# Editing a minibinder against a tRNA modification protein

The starting design is a 67-residue minibinder whose strands and loops lie against a tRNA modification protein from Halapricum desulfuricans. All structures and outcomes here come from computer prediction, and real binding may differ.

Target sequence, possibly a single domain of the protein: MTEAASEMDLDTLARVVTYQFGPDGAALFDDPDLEITRSTSGRPRQIIAPDGRLVTYSTTGRFTLGLAGGRRLHESLPHPDYRIVVGDESEPFVRDGKNVFAKFVREVDPNVRPGDEVLVTHHRGDLLAVGRAELPAGDMLDFETGMAVAVRDGAED

Starting binder: RKLSDYEIIVVDENGNTTKLTKEQIESGPFDGEIEVDGRRYRIQAMKLDGDIITIKVRELSYSELDR

In silico complex, binder last:
Amino acid sequence: MTEAASEMDLDTLARVVTYQFGPDGAALFDDPDLEITRSTSGRPRQIIAPDGRLVTYSTTGRFTLGLAGGRRLHESLPHPDYRIVVGDESEPFVRDGKNVFAKFVREVDPNVRPGDEVLVTHHRGDLLAVGRAELPAGDMLDFETGMAVAVRDGAED
Amino acid sequence: RKLSDYEIIVVDENGNTTKLTKEQIESGPFDGEIEVDGRRYRIQAMKLDGDIITIKVRELSYSELDR
């Protein structure tokens, strides 16, 4: 069951997103038409814009990205923030929702840690997917094997 | 453009080629490995050339299969 986001909800969400993604992440919720689902305890769970789910507020106290949220962060966060960059060979797989191997990572935001929500992008700049980092940035660049990103949603456009 | 619109060719260390079926493309796990005809392979390289994706693989060793 969705309902309109209250001002108090928006203030809380802005603080969480700023902590997680920095001040440029607050643009994620700059939309007058946000709706919220809630847990049974009344806590916000999903934050939904007209173009789709922006985030889910997880039990760990951090957001997980929906694709619509990823598109907005892709616009608002400067390169290389929260980005995992891949090439032409990976793009069809990643857009289809397949995971990212460390071997195929071309660039990565050096501050990425396992568990971070990240944007998988093409070296041209296009958003390919959203997901969860599984390795720290240095290991993504150094490993021949291993999953770099568990992809949640691919951008099939 | 969907992944299933590509022709995907797996090439092993001996130069043997296998064209993946649409079902294999859609259903297979993709965690750095690929399974073809009951055998598991490590993906070594991928190349996209137009409508064709070539995946170079090597067969997993016994110790790797025990993981």

Binder residues L3, Y6, I8, F30, M46 and I53 gather around P92 and F93 on a target helix. L3 also reaches the target's D96, F30 its loop residue K98, and M46 its E89 and F104. Along the binder's fourth strand, R42 meets target T145, I43 meets F104 and L48 meets D88. The backbones of binder I25 and Q44 hydrogen-bond to target K98 and K103, respectively.

Each mutant is built from and compared with the incumbent, the best design so far.

## 1. Positions 30 and 45

Binder F30 lies against target F93 and K98, while A45 grazes K103 and F104. Do F to Y at position 30 and A to V at position 45 strengthen or weaken the predicted complex?

Result: They weaken it. Y30 keeps the same partners, V45 has no stable contact, and binder E26 gains a backbone hydrogen bond to target K98. The added hydroxyl or the bulkier valine may fit poorly, but their effects cannot be separated.

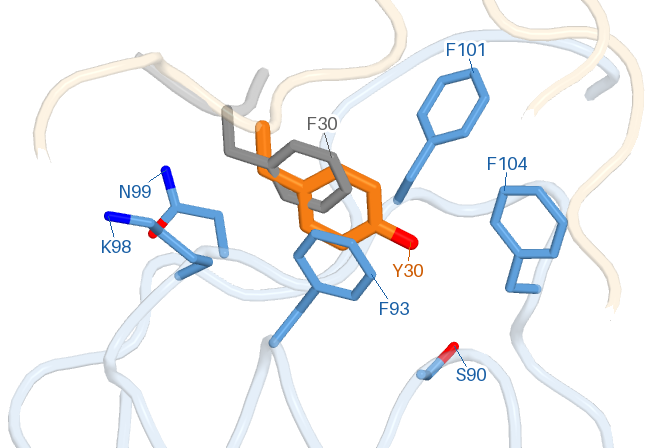
F to Y at position 30 near target F93, K98, N99 and F104, with the old side chain gray, the new one orange and target residues blue. Throughout, dashed lines are the polar contacts of just the one model drawn; the text goes by what most predictions agree on, which may be fewer bonds.

## 2. Position 29

Binder P29 sits in a loop, with no lasting hold on the target. Hypothetically, would P to S at position 29 make predicted binding worse or better?

Result: Better, and this mutant becomes the incumbent. S29 brushes target K98 and N99. Binder E26 gains a backbone hydrogen bond to K98, while Q44 loses its bond to K103. Removing proline's rigid ring may let the loop settle more comfortably beside K98.

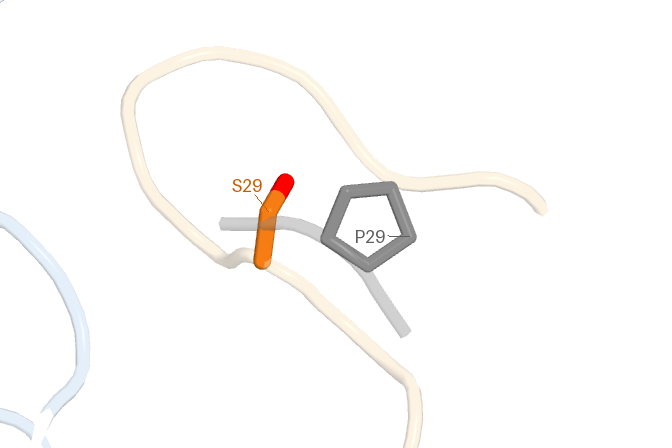
P to S at position 29, with no target residue near enough to draw.

## 3. Positions 44 and 48

Binder Q44 now only skims target K103, and L48 rests on D88. In the model, do Q to L at position 44 and L to K at position 48 help or hurt?

Result: Neither, so the incumbent stays. L44 also skims K103, and K48 touches target P92 as well as D88. Lysine brings a positive charge to an acidic patch but forms no salt bridge, which may explain the lack of gain.

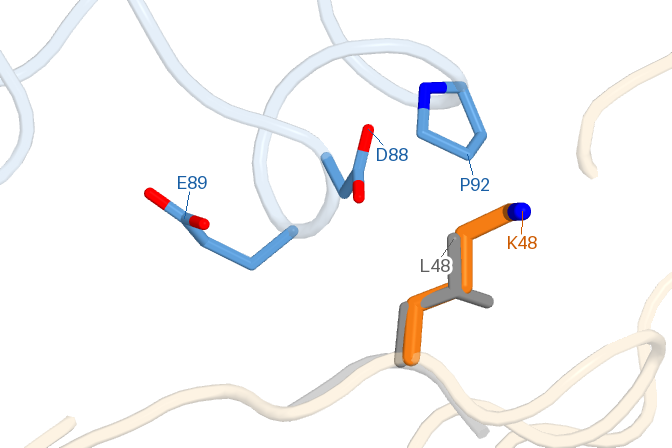
L to K at position 48, beside target D88, E89 and P92.

## 4. Position 48

The incumbent's L48 still rests on target D88. Would L to K at position 48 alone hurt the binder's predicted grip?

Result: No, binding should hold about steady, and the edit is not kept. K48 again touches D88 and P92. This suggests that the previous mutant was not hiding a useful lysine behind a harmful edit at position 44.

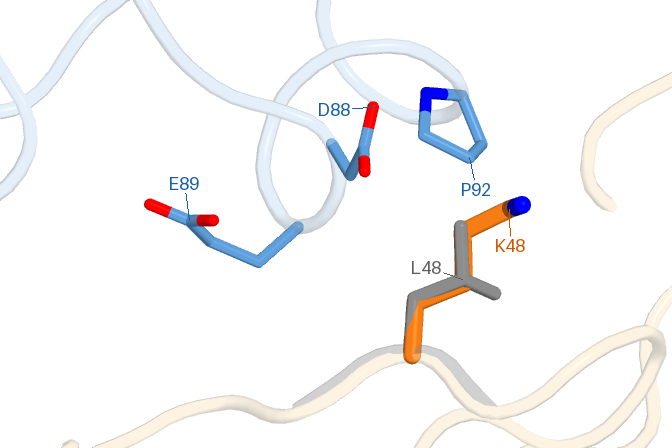
L to K at position 48, with target D88, E89 and P92.

## 5. Positions 45 and 48

Binder A45 lightly touches target F104, and L48 meets D88. Do A to Y at position 45 and L to N at position 48 strengthen or weaken the modelled complex?

Result: They weaken it. N48 hydrogen-bonds to the backbone of target D88, while Y45 finds no steady partner. Both mutants that enlarge A45 fare worse, hinting that a small residue suits it, though each carries a second edit.

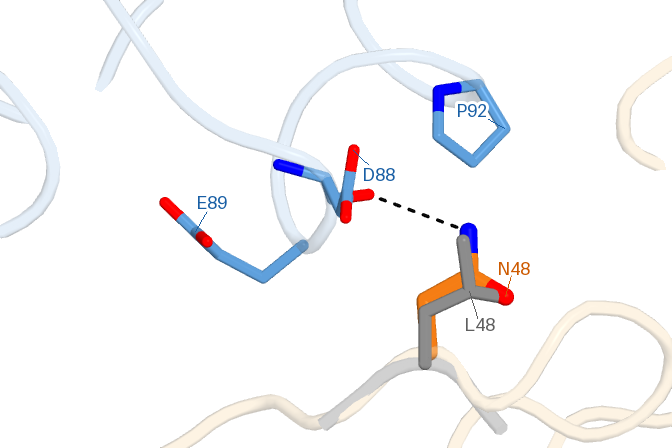
L to N at position 48, near target D88, E89 and P92.

## 6. Positions 29 and 53

Binder S29 brushes target K98 and N99, and I53, on the fifth strand, presses against P92 and F93. Would S to Y at position 29 and I to R at position 53 make predicted binding worse or better?

Result: Far worse. The model can no longer place the binder reliably, so new contacts are unknown. Putting charged arginine against a nonpolar patch is a plausible cause, although the large tyrosine could also disturb its loop.

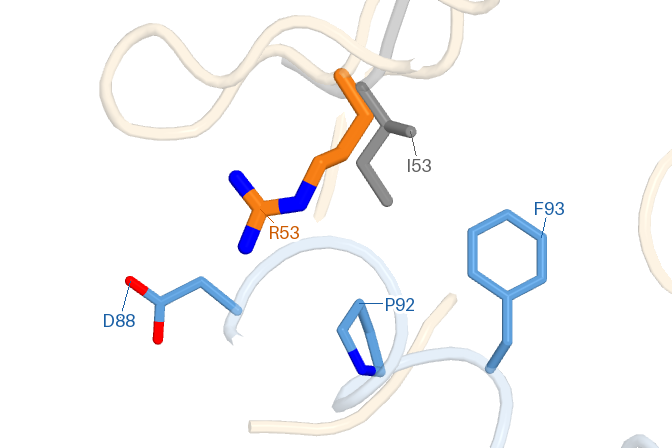
I to R at position 53, with target D88, P92 and F93.

## 7. Positions 3 and 48

Binder L3 nestles among target P92, F93, D96 and K98, while L48 meets D88. In the prediction, do L to I at position 3 and L to Q at position 48 help or hurt?

Result: They hurt badly, leaving the binding arrangement uncertain. Isoleucine is as nonpolar as leucine but branches closer to the backbone, so it may fit this spot poorly. Q48 could share the blame.

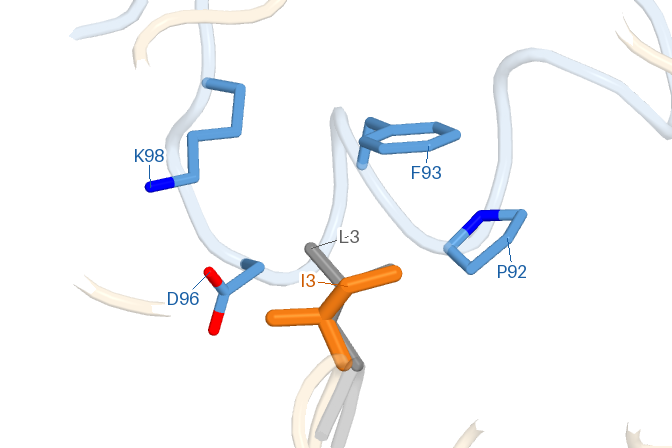
L to I at position 3, with target P92, F93, D96 and K98.

## 8. Positions 42 and 48

Binder R42 leans on target T145, and L48 on D88. Would R to I at position 42 and L to R at position 48 hurt the binder's computed grip?

Result: No, they should improve it, and both pass into the new incumbent. I42 has no stable target contact. R48 lies along target D88, E89 and P92, hydrogen-bonds to the D88 backbone and forms a salt bridge with E91. Binder Q44 regains its backbone bond to K103, while I25 loses its bond to K98.

Arginine's long side chain ends in a broad, positively charged group that can donate several hydrogen bonds, which seems well suited to this acidic stretch. This mutant alone cannot divide the credit between the edits.

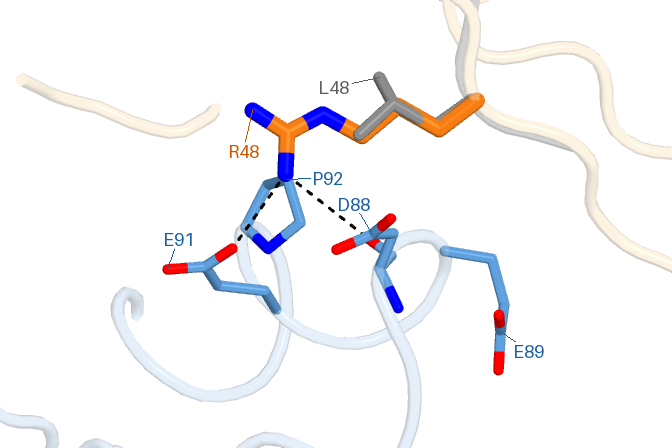
L to R at position 48, with target D88, E89, E91 and P92.

## 9. Positions 44 and 48

Binder Q44 bonds through its backbone to target K103, and R48 engages D88, E89, E91 and P92. Do Q to L at position 44 and R to K at position 48 strengthen or weaken the predicted complex?

Result: They weaken it. L44 preserves the backbone bond, and binder I25 recovers its bond to target K98. K48 still touches D88 and P92 but lacks the hydrogen bond and salt bridge. Positive charge alone is apparently insufficient here.

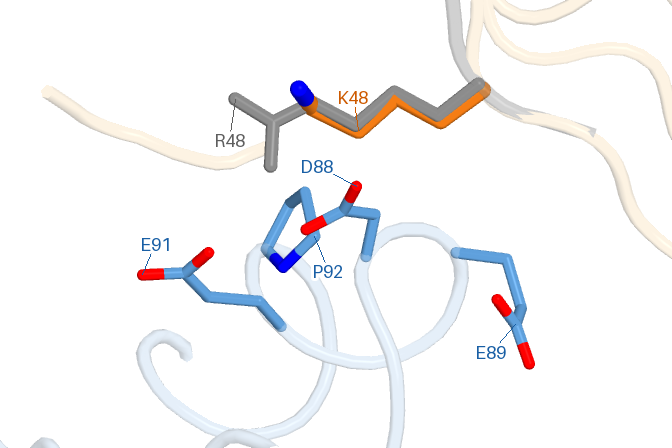
R to K at position 48, with target D88, E89, E91 and P92.

## 10. Positions 61 and 63

Binder S61, in a loop, and S63, in the second helix, have no stable target contacts. Would S to T at position 61 and S to E at position 63 make predicted binding worse or better?

Result: Neither, and the incumbent stands. The new residues also stay clear of the target, which probably explains why they matter little.

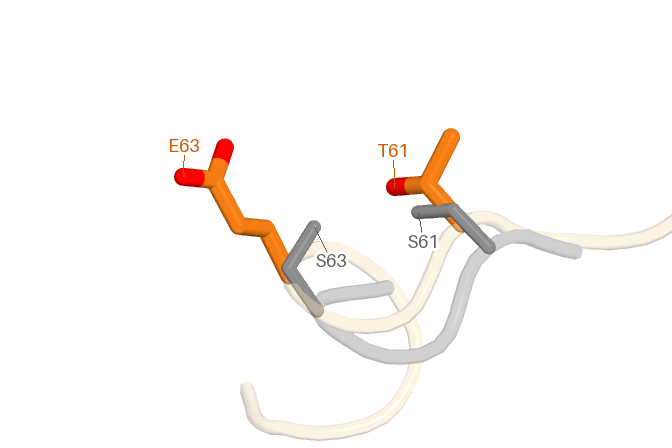
S to T at position 61 and S to E at position 63, with no target residue in drawing range.

## 11. Position 44

Binder Q44 makes its backbone hydrogen bond to target K103. According to the model, does Q to L at position 44 alone help or hurt?

Result: Neither, and Q44 is retained. L44 makes the same bond, which does not need the glutamine side chain. This points to the loss of R48 as the main cost in mutant 9.

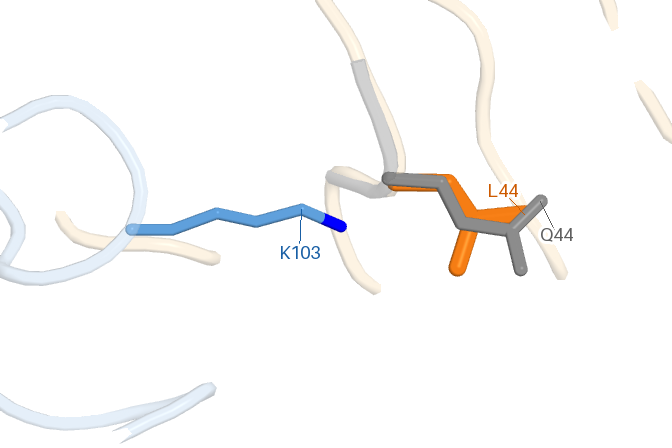
Q to L at position 44, beside target K103.

## 12. Positions 6 and 29

Binder Y6 rests on target P92, and S29 just reaches K98. Would Y to H at position 6 and S to N at position 29 hurt the binder's predicted grip?

Result: Yes, binding is expected to weaken. H6 still meets P92, while N29 has no lasting contact. The smaller, more polar histidine ring may cover proline less well, or asparagine may unsettle the loop.

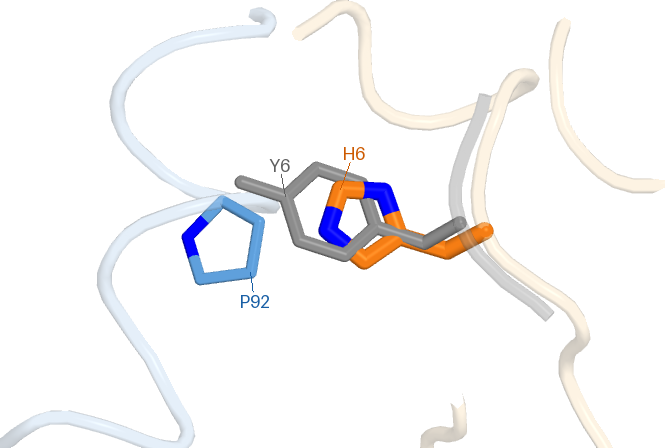
Y to H at position 6, beside target P92.

## 13. Position 3

Binder L3 is tucked against target P92, F93, D96 and K98. Does L to H at position 3 strengthen or weaken the modelled complex?

Result: It weakens it greatly, and no dependable binding position emerges. As the only edit, it shows how sensitive this site is. A flat, polar ring probably cannot replace leucine's nonpolar fit against P92 and F93.

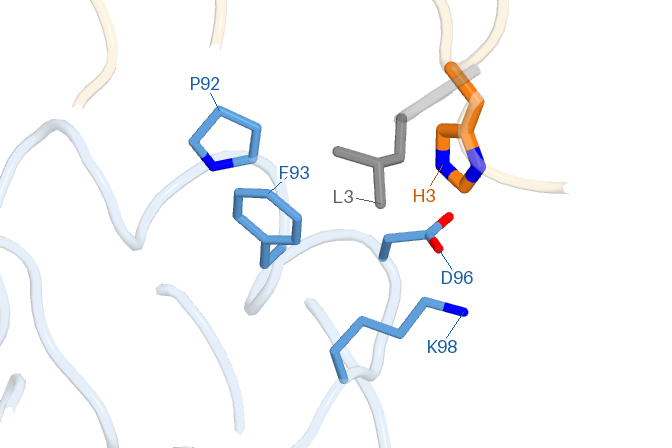
L to H at position 3, overlaid on the incumbent's pose with target P92, F93, D96 and K98.

## 14. Positions 28 and 61

Binder G28 hydrogen-bonds through its backbone to target K98, while S61 has no steady partner. Would G to N at position 28 and S to T at position 61 make predicted binding worse or better?

Result: Better, and both edits enter the incumbent. N28 keeps the backbone bond and T61 stays off the target, so these contacts do not explain the gain. The neutral showing of T61 in mutant 10 hints that N28 matters more, perhaps by steadying the loop, but neither edit is tested alone.

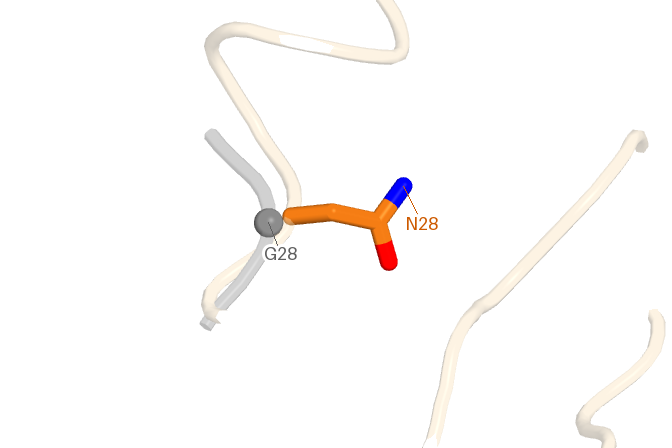
G to N at position 28, with no target residue close enough to show.

## 15. Positions 44 and 48

In this incumbent, Q44 bonds to target K103, and R48 touches P92, hydrogen-bonds to D88 and pairs with E91. On this background, do Q to L at position 44 and R to K at position 48 help or hurt predicted binding?

Result: They hurt a great deal. L44 keeps its backbone bond, but K48 merely lies against D88 and P92. Since L44 alone was neutral earlier, losing arginine's polar contacts is again the likelier cause.

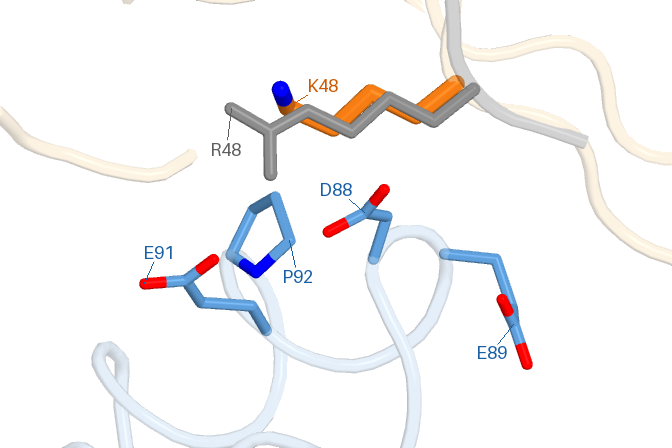
R to K at position 48, near target D88, E89, E91 and P92.

## 16. Positions 3 and 48

Binder L3 sits against target P92, F93 and D96, and R48 holds D88, E91 and P92. Would L to K at position 3 and R to G at position 48 hurt the binder's computed grip?

Result: Yes, severely, and the model finds no convincing placement. Lysine brings charge to a largely nonpolar contact, and glycine has no side chain to reach E91. Either could be damaging.

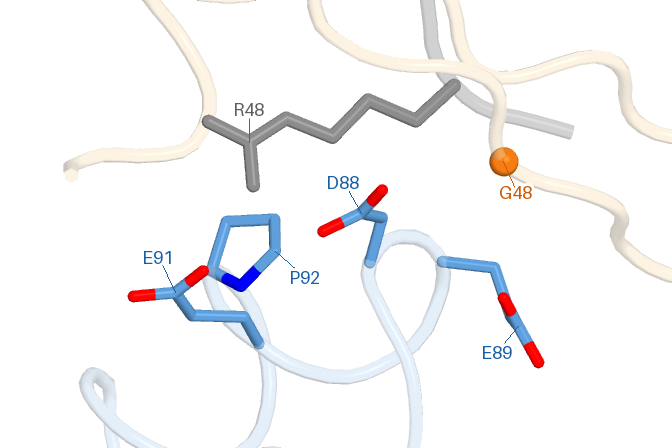
R to G at position 48, with target D88, E89, E91 and P92.

## The final design

The best design comes from mutant 14. It carries G to N at position 28, P to S at position 29, R to I at position 42, L to R at position 48 and S to T at position 61. It is predicted to bind far better than the start, with a confidently modelled interface.

Final binder: RKLSDYEIIVVDENGNTTKLTKEQIESNSFDGEIEVDGRRYIIQAMKRDGDIITIKVRELTYSELDR

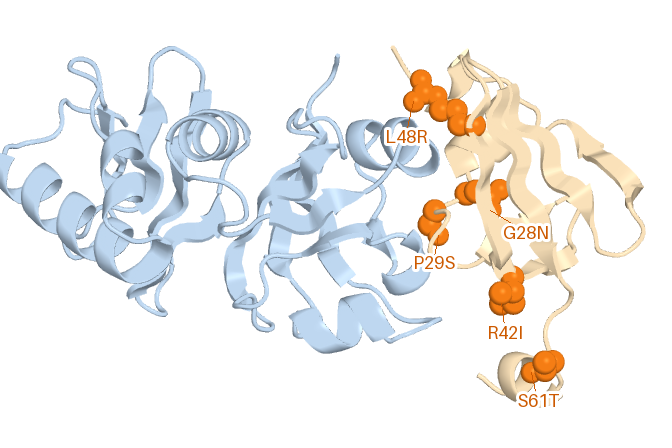
The whole final complex, with the target pale blue, the binder pale orange and side chains that differ from the start as orange spheres.

## What does this target want from a binder?

The predictions favor nonpolar and aromatic cover for target P92 and F93, supplied by binder L3, Y6, I8, F30, M46 and I53, with I43 and M46 against target F104. Leucine at position 3 has the clearest support, while I8, I43 and M46 are never varied.

At the acidic edge, they favor arginine at binder position 48, reaching the target's D88 backbone and E91 side chain. Beside target K98, they favor a loop with N28 and S29, in which N28 bonds through its backbone to K98 and D31 hydrogen-bonds to target N99. Position 44 also bonds through its backbone, to target K103, and accepts glutamine or leucine.

The predictions argue against histidine at position 3 and against trading R48 for lysine. With less certainty, because the edits come in pairs, they also discourage other replacements for L3, charge at position 53, more polar rings at positions 6 and 30, and larger side chains at positions 29 and 45.